The target is a BIG2 domain-containing protein from a Gemmatimonadota bacterium.

Target sequence: MRRLSAAALLFTAACFGSLSSDPSPSGPILPEGPTTATPPPPAAPTLGPIRTLTVSAPGTLMIGGNAQVAVTARDAEGRVVPISRGQYDVFASPASVATLSDGLLLTGVSAGFVTIQAYMRDGSATTSKPVRIAP

Starting nanobody, numbered sequentially along the chain: QVQLVESGGGLVRTGGSLRLSCAASGSVDKNSLFKWYRQAPGLQREWIATIYNERKTYYASSVEGRFTGSRENEETVYLYLNNLEPEDTAVYYCEVTVFPTGKSYWGQGTQVTVSS

A model of the two together, with the target as the first chain:
Amino acid sequence: MRRLSAAALLFTAACFGSLSSDPSPSGPILPEGPTTATPPPPAAPTLGPIRTLTVSAPGTLMIGGNAQVAVTARDAEGRVVPISRGQYDVFASPASVATLSDGLLLTGVSAGFVTIQAYMRDGSATTSKPVRIAP
Amino acid sequence: QVQLVESGGGLVRTGGSLRLSCAASGSVDKNSLFKWYRQAPGLQREWIATIYNERKTYYASSVEGRFTGSRENEETVYLYLNNLEPEDTAVYYCEVTVFPTGKSYWGQGTQVTVSS
């Protein structure tokens, strides 16, 4: 009993479709559902492992001002890799200069420099961005 | 500039325990981020732990429950290796990232060998 050529063994019915390695009358196996016989579409580029993070934040924010912070991950080719909030941490320090909410809203508190740091929990990438808080 | 020295590696039997140390010298502070990696012969380097502070410590699934990281102070982190198996045999590396520069520094590694 052969199992390998499940398709090949079924050539018995192929007499109604041409078939098989024989160039003469039998033609190759017709993969019915011809959609399965077409070449697959070109594969979409496959995202690689995360290599970099980027923090999106303004270079300067006023005391009492707000800005939305975002973190973007990219692979070695620069392609954006989707990430969810549970995969990374983001901090702003010192908190006396600016605070960062769980929703990544940065609020200026006092004049100075705050550093926003972000890292993937799995160690794949780390970054930081300074923000100046102006009076 | 930061220099890192890992220590505490050695030969241990299956089921044994070790404590690895990573001591940083130079410009590190409480906001610096420490990580542990390991590399077994012929394999790619594997991330195993991220240590920021007591509440922000994360582990690879391959070691979670057996390894525990802690930060003793601004300059020193530990990695407690428990219930060691031969598959844990590797050179263990510490990395620190300092802020605001975002620069990373690596130690030379410490060998852990787990015998059957």
């Amino acid at each position: 009993m052969r199992r390998l050529s499940a398709a090949a063994l079924l050539f018995t019915a192929a007499c109604f479709g041409s078939l098989s390695s024989d160039p003469s009358p039998s033609g190759p196996i017709l993969p019915e559902g011809p959609t399965t016989a077409t070449p697959p579409p070109p594969a979409a580029p496959t995202l690689g492992p995360i290599r970099t993070l980027t923090v999106s934040a303004p270079g300067t924010l006023m005391i009492g001002g707000n800005a939305q912070v975002a973190v973007t991950a990219r692979d070695a080719e620069g392609r954006v890799v989707p990430i969810s909030r549970g995969q990374y941490d983001v901090f702003a320090s010192p908190a006396s200069v600016a605070t960062l909410s769980d929703g990544l809203l940065l609020t200026g508190v006092s004049a100075g420099f705050v550093t926003i740091q972000a890292y993937m929990r799995d160690g794949s990438a780390t970054t930081s961005k300074p923000v100046r808080i102006a009076p | 500039q930061v220099q890192l020295v890992e220590s505490g590696g050695g030969l241990v039997r299956t089921g044994g325990s070790l404590r690895l140390s990573c001591a940083a010298s130079g410009s590190v502070d409480k906001n610096s981020l420490f990580k542990w990696y390991r590399q077994a012969p012929g394999l790619q380097r594997e991330w195993i732990a991220t240590i920021y502070n007591e509440r922000k410590t994360y582990y690879a699934s391959s070691v979670e429950g057996r390894f525990t990281g802690s930060r003793e102070n601004e300059e020193t982190v530990y990695l407690y290796l428990n219930n060691l198996e031969p598959e844990d045999t590797a050179v263990y590396y510490c990395e620190v990232t300092v802020f605001p520069t975002g620069k990373s520094y690596w130690g030379q590694g410490t060998q852990v060998t787990v015998s059957s």

All structures and binding outcomes here are computed predictions, not measurements.

## Round 1: Lys30Glu

For Lys30Glu, a charge reversal in the binder's CDR1, the model predicts improved binding. Neither side chain holds a steady contact with the target, so direct contacts don't explain the gain. The pose does shift, and afterwards binder Lys56 has a salt bridge to target Asp89, which may contribute. This variant becomes the reference, the design that later mutations build on and are compared with.

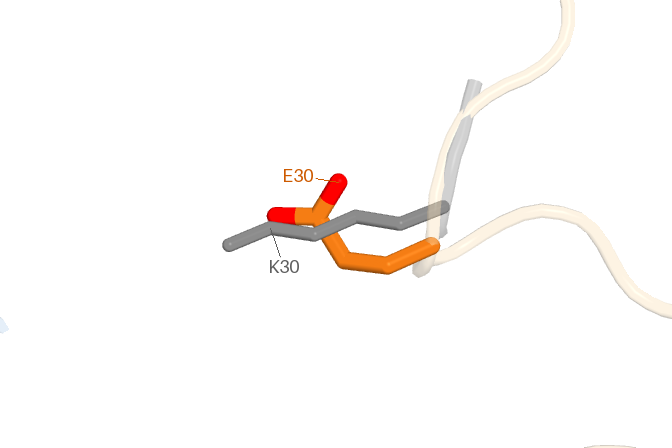
Lys30Glu, with the old side chain in gray and the new in orange; target residues, blue in close-ups, are too distant to appear here. In every panel, a dashed line is a polar contact in that particular model; only those that persist from model to model count as bonds in the text.

## Round 2: Lys56Val

Binding is next examined for Lys56Val in CDR2, and the predicted result is a large loss relative to the reference. Lys56 rests against target Asp89 and pairs with its negative charge. Valine is short and neutral, and the variant has no reliable pose, plausibly because that salt bridge is no longer possible. Lysine stays.

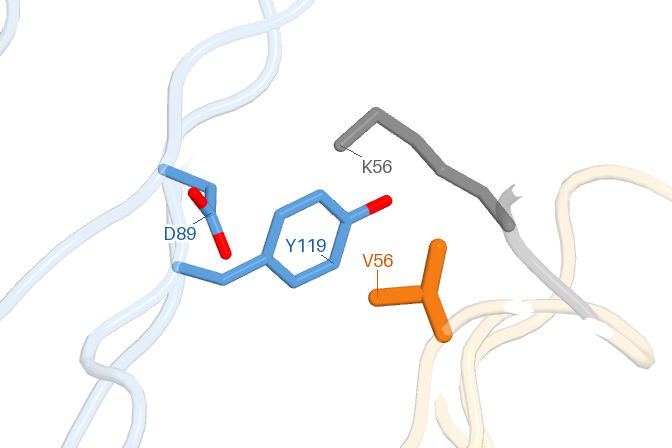
Lys56Val with target Asp89 and Tyr119.

## Round 3: Lys35Ser

The CDR1 mutant Lys35Ser is classed as strongly reducing predicted affinity. Lys35 lies against target Gly123 and hydrogen-bonds to its backbone and to target Thr126. Serine instead bonds to target Tyr119, in a different pose. It is probably too short to reach lysine's partners, and the mutation is dropped.

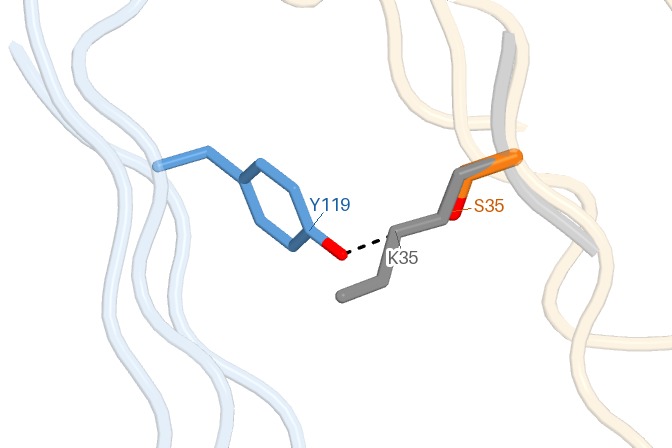
Lys35Ser with target Tyr119, the old binder laid onto the new pose.

## Round 4: Phe99Asp

Phe99Asp, in CDR3, is expected to impair binding severely. The phenylalanine ring lies across target Gln117, Thr126 and Ser128, all on strands. With aspartate, the model cannot place the binder with confidence. Those target residues are polar, but their carbon atoms offer a packing surface that seems better suited to a ring than to a small charged group. The reference stands.

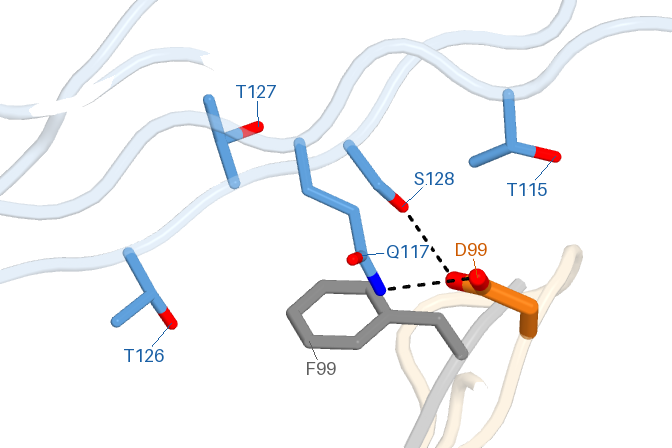
Phe99Asp with target Thr115, Gln117 and Thr126 to Ser128.

## Round 5: Lys35Arg

For Lys35Arg in CDR1, the model predicts greatly impaired binding. Arginine keeps the positive charge and still touches target Gly123, but lysine's hydrogen bonds to Gly123 and Thr126 are gone. Binder Asn31 also loses its backbone hydrogen bond with target Gln117, and binder Thr50 comes off target Tyr119.

Charge alone is apparently not enough, and arginine's broad, flat tip may not fit where lysine's compact amine does. Lys35 is retained.

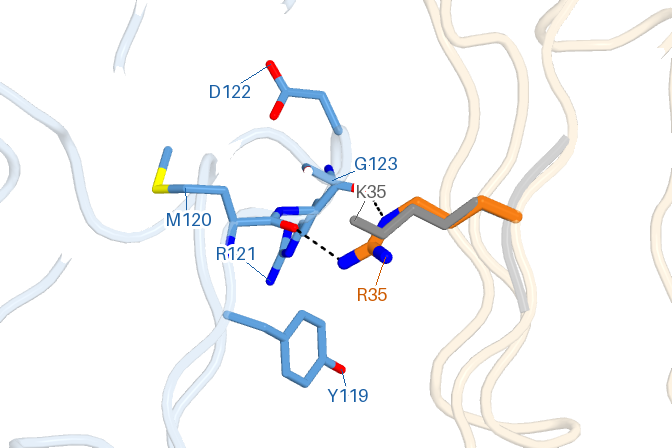
Lys35Arg with target Tyr119 to Gly123, the old binder laid onto the new pose.

## Round 6: Leu33Ala

When the CDR1 variant Leu33Ala is examined, computed binding falls far below the reference. Leu33 sits against the ring of target Tyr119, whereas the alanine variant finds no convincing pose. A lone methyl group probably leaves a gap in this hydrophobic contact, and the mutation is set aside.

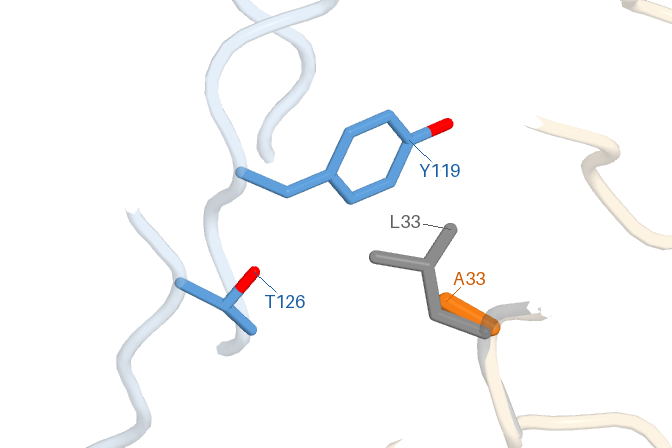
Leu33Ala laid onto the reference pose, with target Tyr119 and Thr126.

## Round 7: Leu33Ile

Leu33Ile, at the same position, is classed as sharply lowering predicted affinity. Isoleucine matches leucine in size and is similarly hydrophobic, yet the arrangement on target Tyr119 gives way to an uncertain pose. Isoleucine branches closer to the backbone, which suggests that shape matters here. Leucine stays.

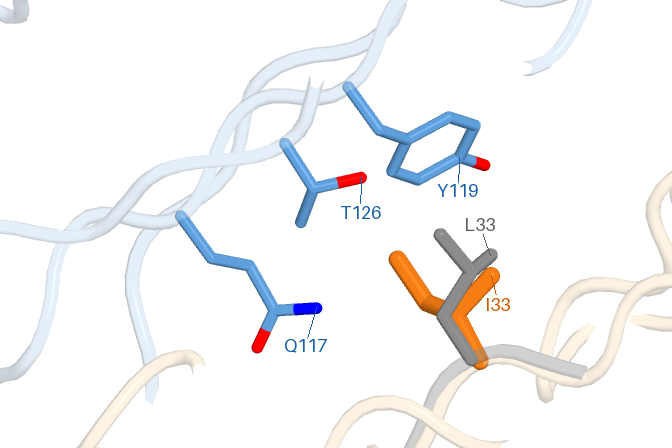
Leu33Ile laid onto the reference pose, with target Gln117, Tyr119 and Thr126.

## Round 8: Phe99Tyr

On this target, Phe99Tyr in CDR3 is a major predicted impairment. It adds only a hydroxyl to the ring that covers target Gln117, Thr126 and Ser128, but the binder can no longer be placed reliably. There may be no room for that group, or no partner for it once buried. The reference is unchanged.

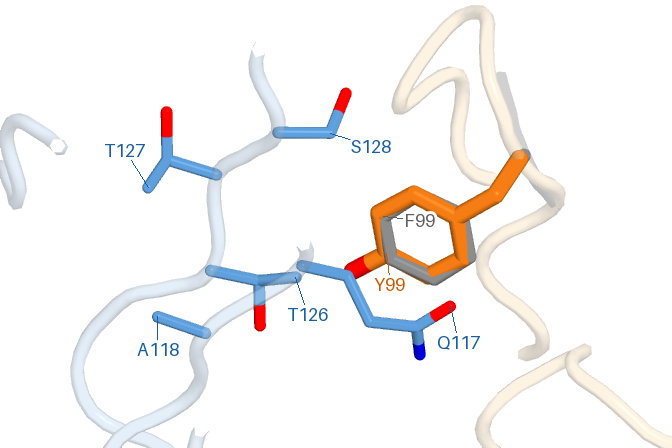
Phe99Tyr laid onto the reference pose, with target Gln117, Ala118 and Thr126 to Ser128.

## Round 9: Pro100Ala

For Pro100Ala in CDR3, the model predicts essentially unaltered binding. Proline touches target Thr115 and makes a backbone hydrogen bond with target Ser128, while alanine has no lasting contact. Binder Phe99 also leaves target Thr126 and Ser128, and binder Lys56 loses its salt bridge.

In exchange, Phe99 meets target Phe91 and Ser93, and binder Asn31 also settles against Phe91. The new contacts may offset the lost ones. With no clear gain, the reference keeps proline.

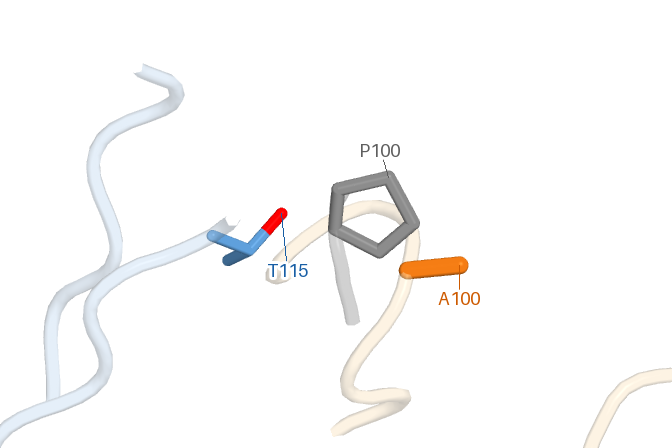
Pro100Ala with target Thr115.

## Round 10: Phe99Leu

Examining Phe99Leu in CDR3 gives a loss in predicted binding relative to the reference. The pose shifts, and leucine keeps target Gln117 but trades Thr126 and Ser128 for Phe91 and Thr115. Binder Asn31 gains contact with target Phe91, but two backbone hydrogen bonds go: binder Asn31 to target Gln117, and binder Pro100 to target Ser128. Hydrophobic bulk seems to replace the flat ring only in part, and leucine is not adopted.

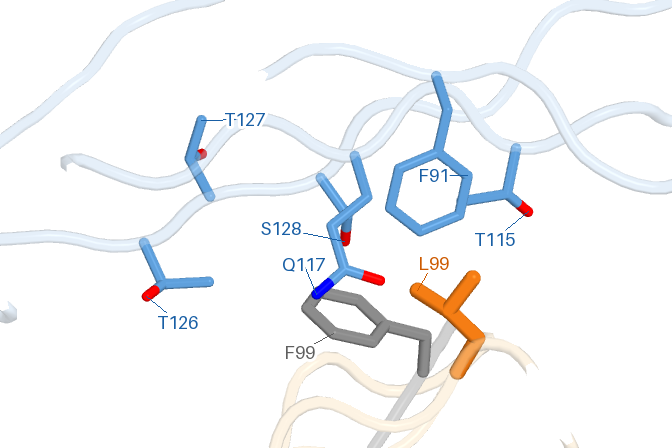
Phe99Leu with target Phe91, Thr115, Gln117 and Thr126 to Ser128.

## Round 11: Tyr58Ser

The CDR2 mutant Tyr58Ser is classed as strongly affinity-reducing in the model. Tyr58 both leans on and hydrogen-bonds to target Asp89 and Arg121. Serine keeps a hydroxyl but yields no dependable pose, probably because it lacks the ring that provides packing and reach. Tyrosine stays.

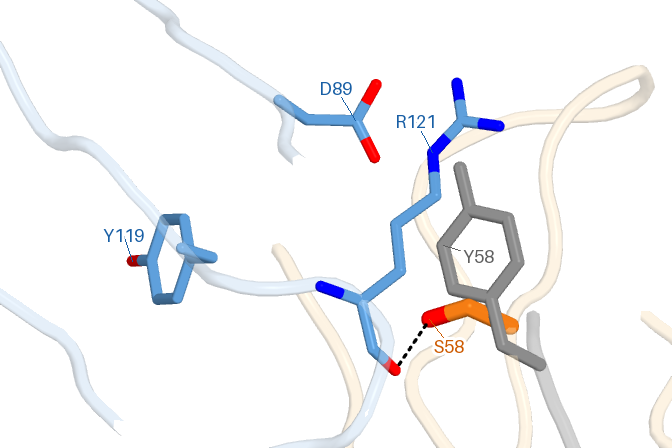
Tyr58Ser with target Asp89, Tyr119 and Arg121.

## Round 12: Phe99Gly

Phe99Gly in CDR3 is expected to weaken binding greatly. No side chain remains to cover target Gln117, Thr126 and Ser128, and the pose becomes uncertain. Lost packing is the likely cause, perhaps along with a more flexible loop. The mutation is discarded.

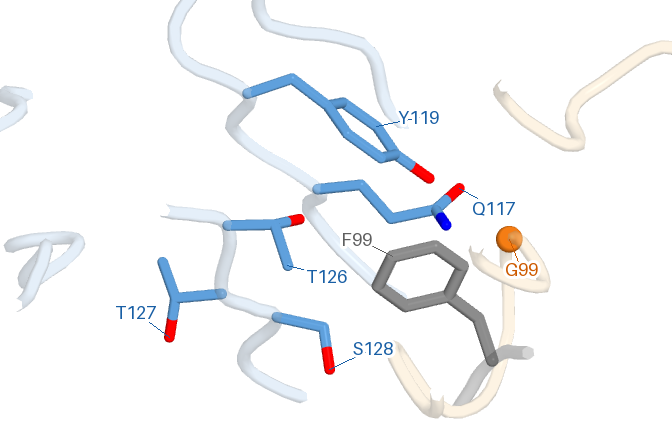
Phe99Gly with target Gln117, Tyr119 and Thr126 to Ser128.

## Round 13: Tyr58Gln

For Tyr58Gln in CDR2, the model predicts much poorer binding. Glutamine is longer than serine and could in principle hydrogen-bond to tyrosine's partners, target Asp89 and Arg121, yet no trustworthy pose emerges. Both substitutions suggest that polar groups here need the support of a rigid ring. The reference holds.

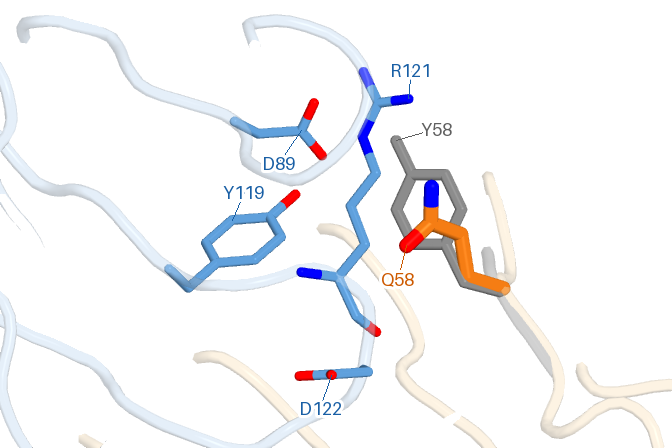
Tyr58Gln laid onto the reference pose, with target Asp89, Tyr119, Arg121 and Asp122.

## Round 14: Leu33Asn

Binding is examined for Leu33Asn in CDR1, and the computed result is a large loss against the reference. Asparagine branches where leucine does, but it would present a polar amide to target Tyr119, and the model cannot settle on a pose. Together with alanine and isoleucine, this points to a need for leucine's size, shape and hydrophobicity at once. Leu33 is kept.

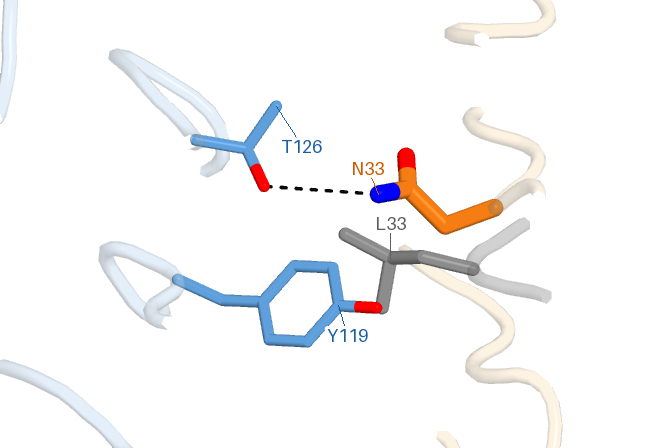
Leu33Asn with target Tyr119 and Thr126.

## Round 15: Gly102Ser

The CDR3 mutant Gly102Ser is classed as enhancing predicted affinity. Glycine only grazes target Ser128, whereas serine hydrogen-bonds to both its backbone and its side chain. The gain probably comes from anchoring a nearly unused position while the existing contacts stay in place. This variant becomes the reference.

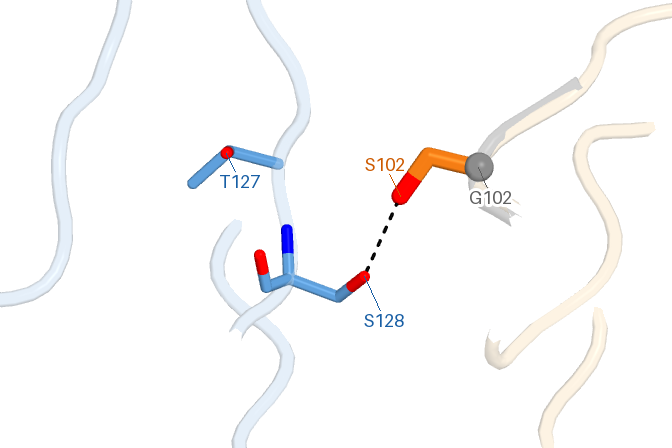
Gly102Ser with target Thr127 and Ser128.

## What this target wants

The best design overall carries Lys30Glu and Gly102Ser. Its interface is modelled with confidence, and it is predicted to bind far better than the starting nanobody.

Final sequence: QVQLVESGGGLVRTGGSLRLSCAASGSVDENSLFKWYRQAPGLQREWIATIYNERKTYYASSVEGRFTGSRENEETVYLYLNNLEPEDTAVYYCEVTVFPTSKSYWGQGTQVTVSS

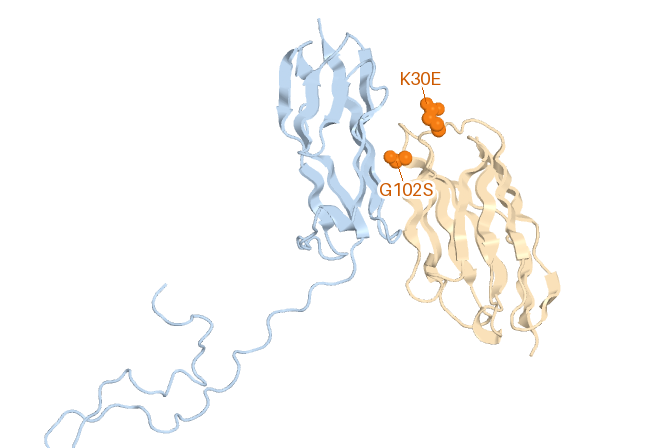
The final complex, with the target in pale blue, the binder in pale orange and the side chains of Glu30 and Ser102 as orange spheres.

The predictions favor five binder side chains over every replacement tried. Leu33 supplies a closely shaped hydrophobic contact with target Tyr119, and Phe99 lays a plain aromatic ring over target Gln117, Thr126 and Ser128. Lys35 extends a slender hydrogen-bond donor to target Gly123 and Thr126. Lys56 offers a positive charge to target Asp89, while Tyr58 brings a ring and a hydroxyl to target Asp89 and Arg121.

Binder Asn31, Trp47, Thr50 and Tyr52 also line the interface, but their importance is untested. Position 100 accepts alanine, with rearranged contacts and no clear benefit.

The predictions argue against shrinking the five key side chains, and even against conservative-looking swaps such as Leu33Ile, Lys35Arg and Phe99Tyr. They favor keeping that core intact and adjusting its surroundings, with glutamate at binder position 30 and a small hydrogen-bonding serine at position 102, facing target Ser128.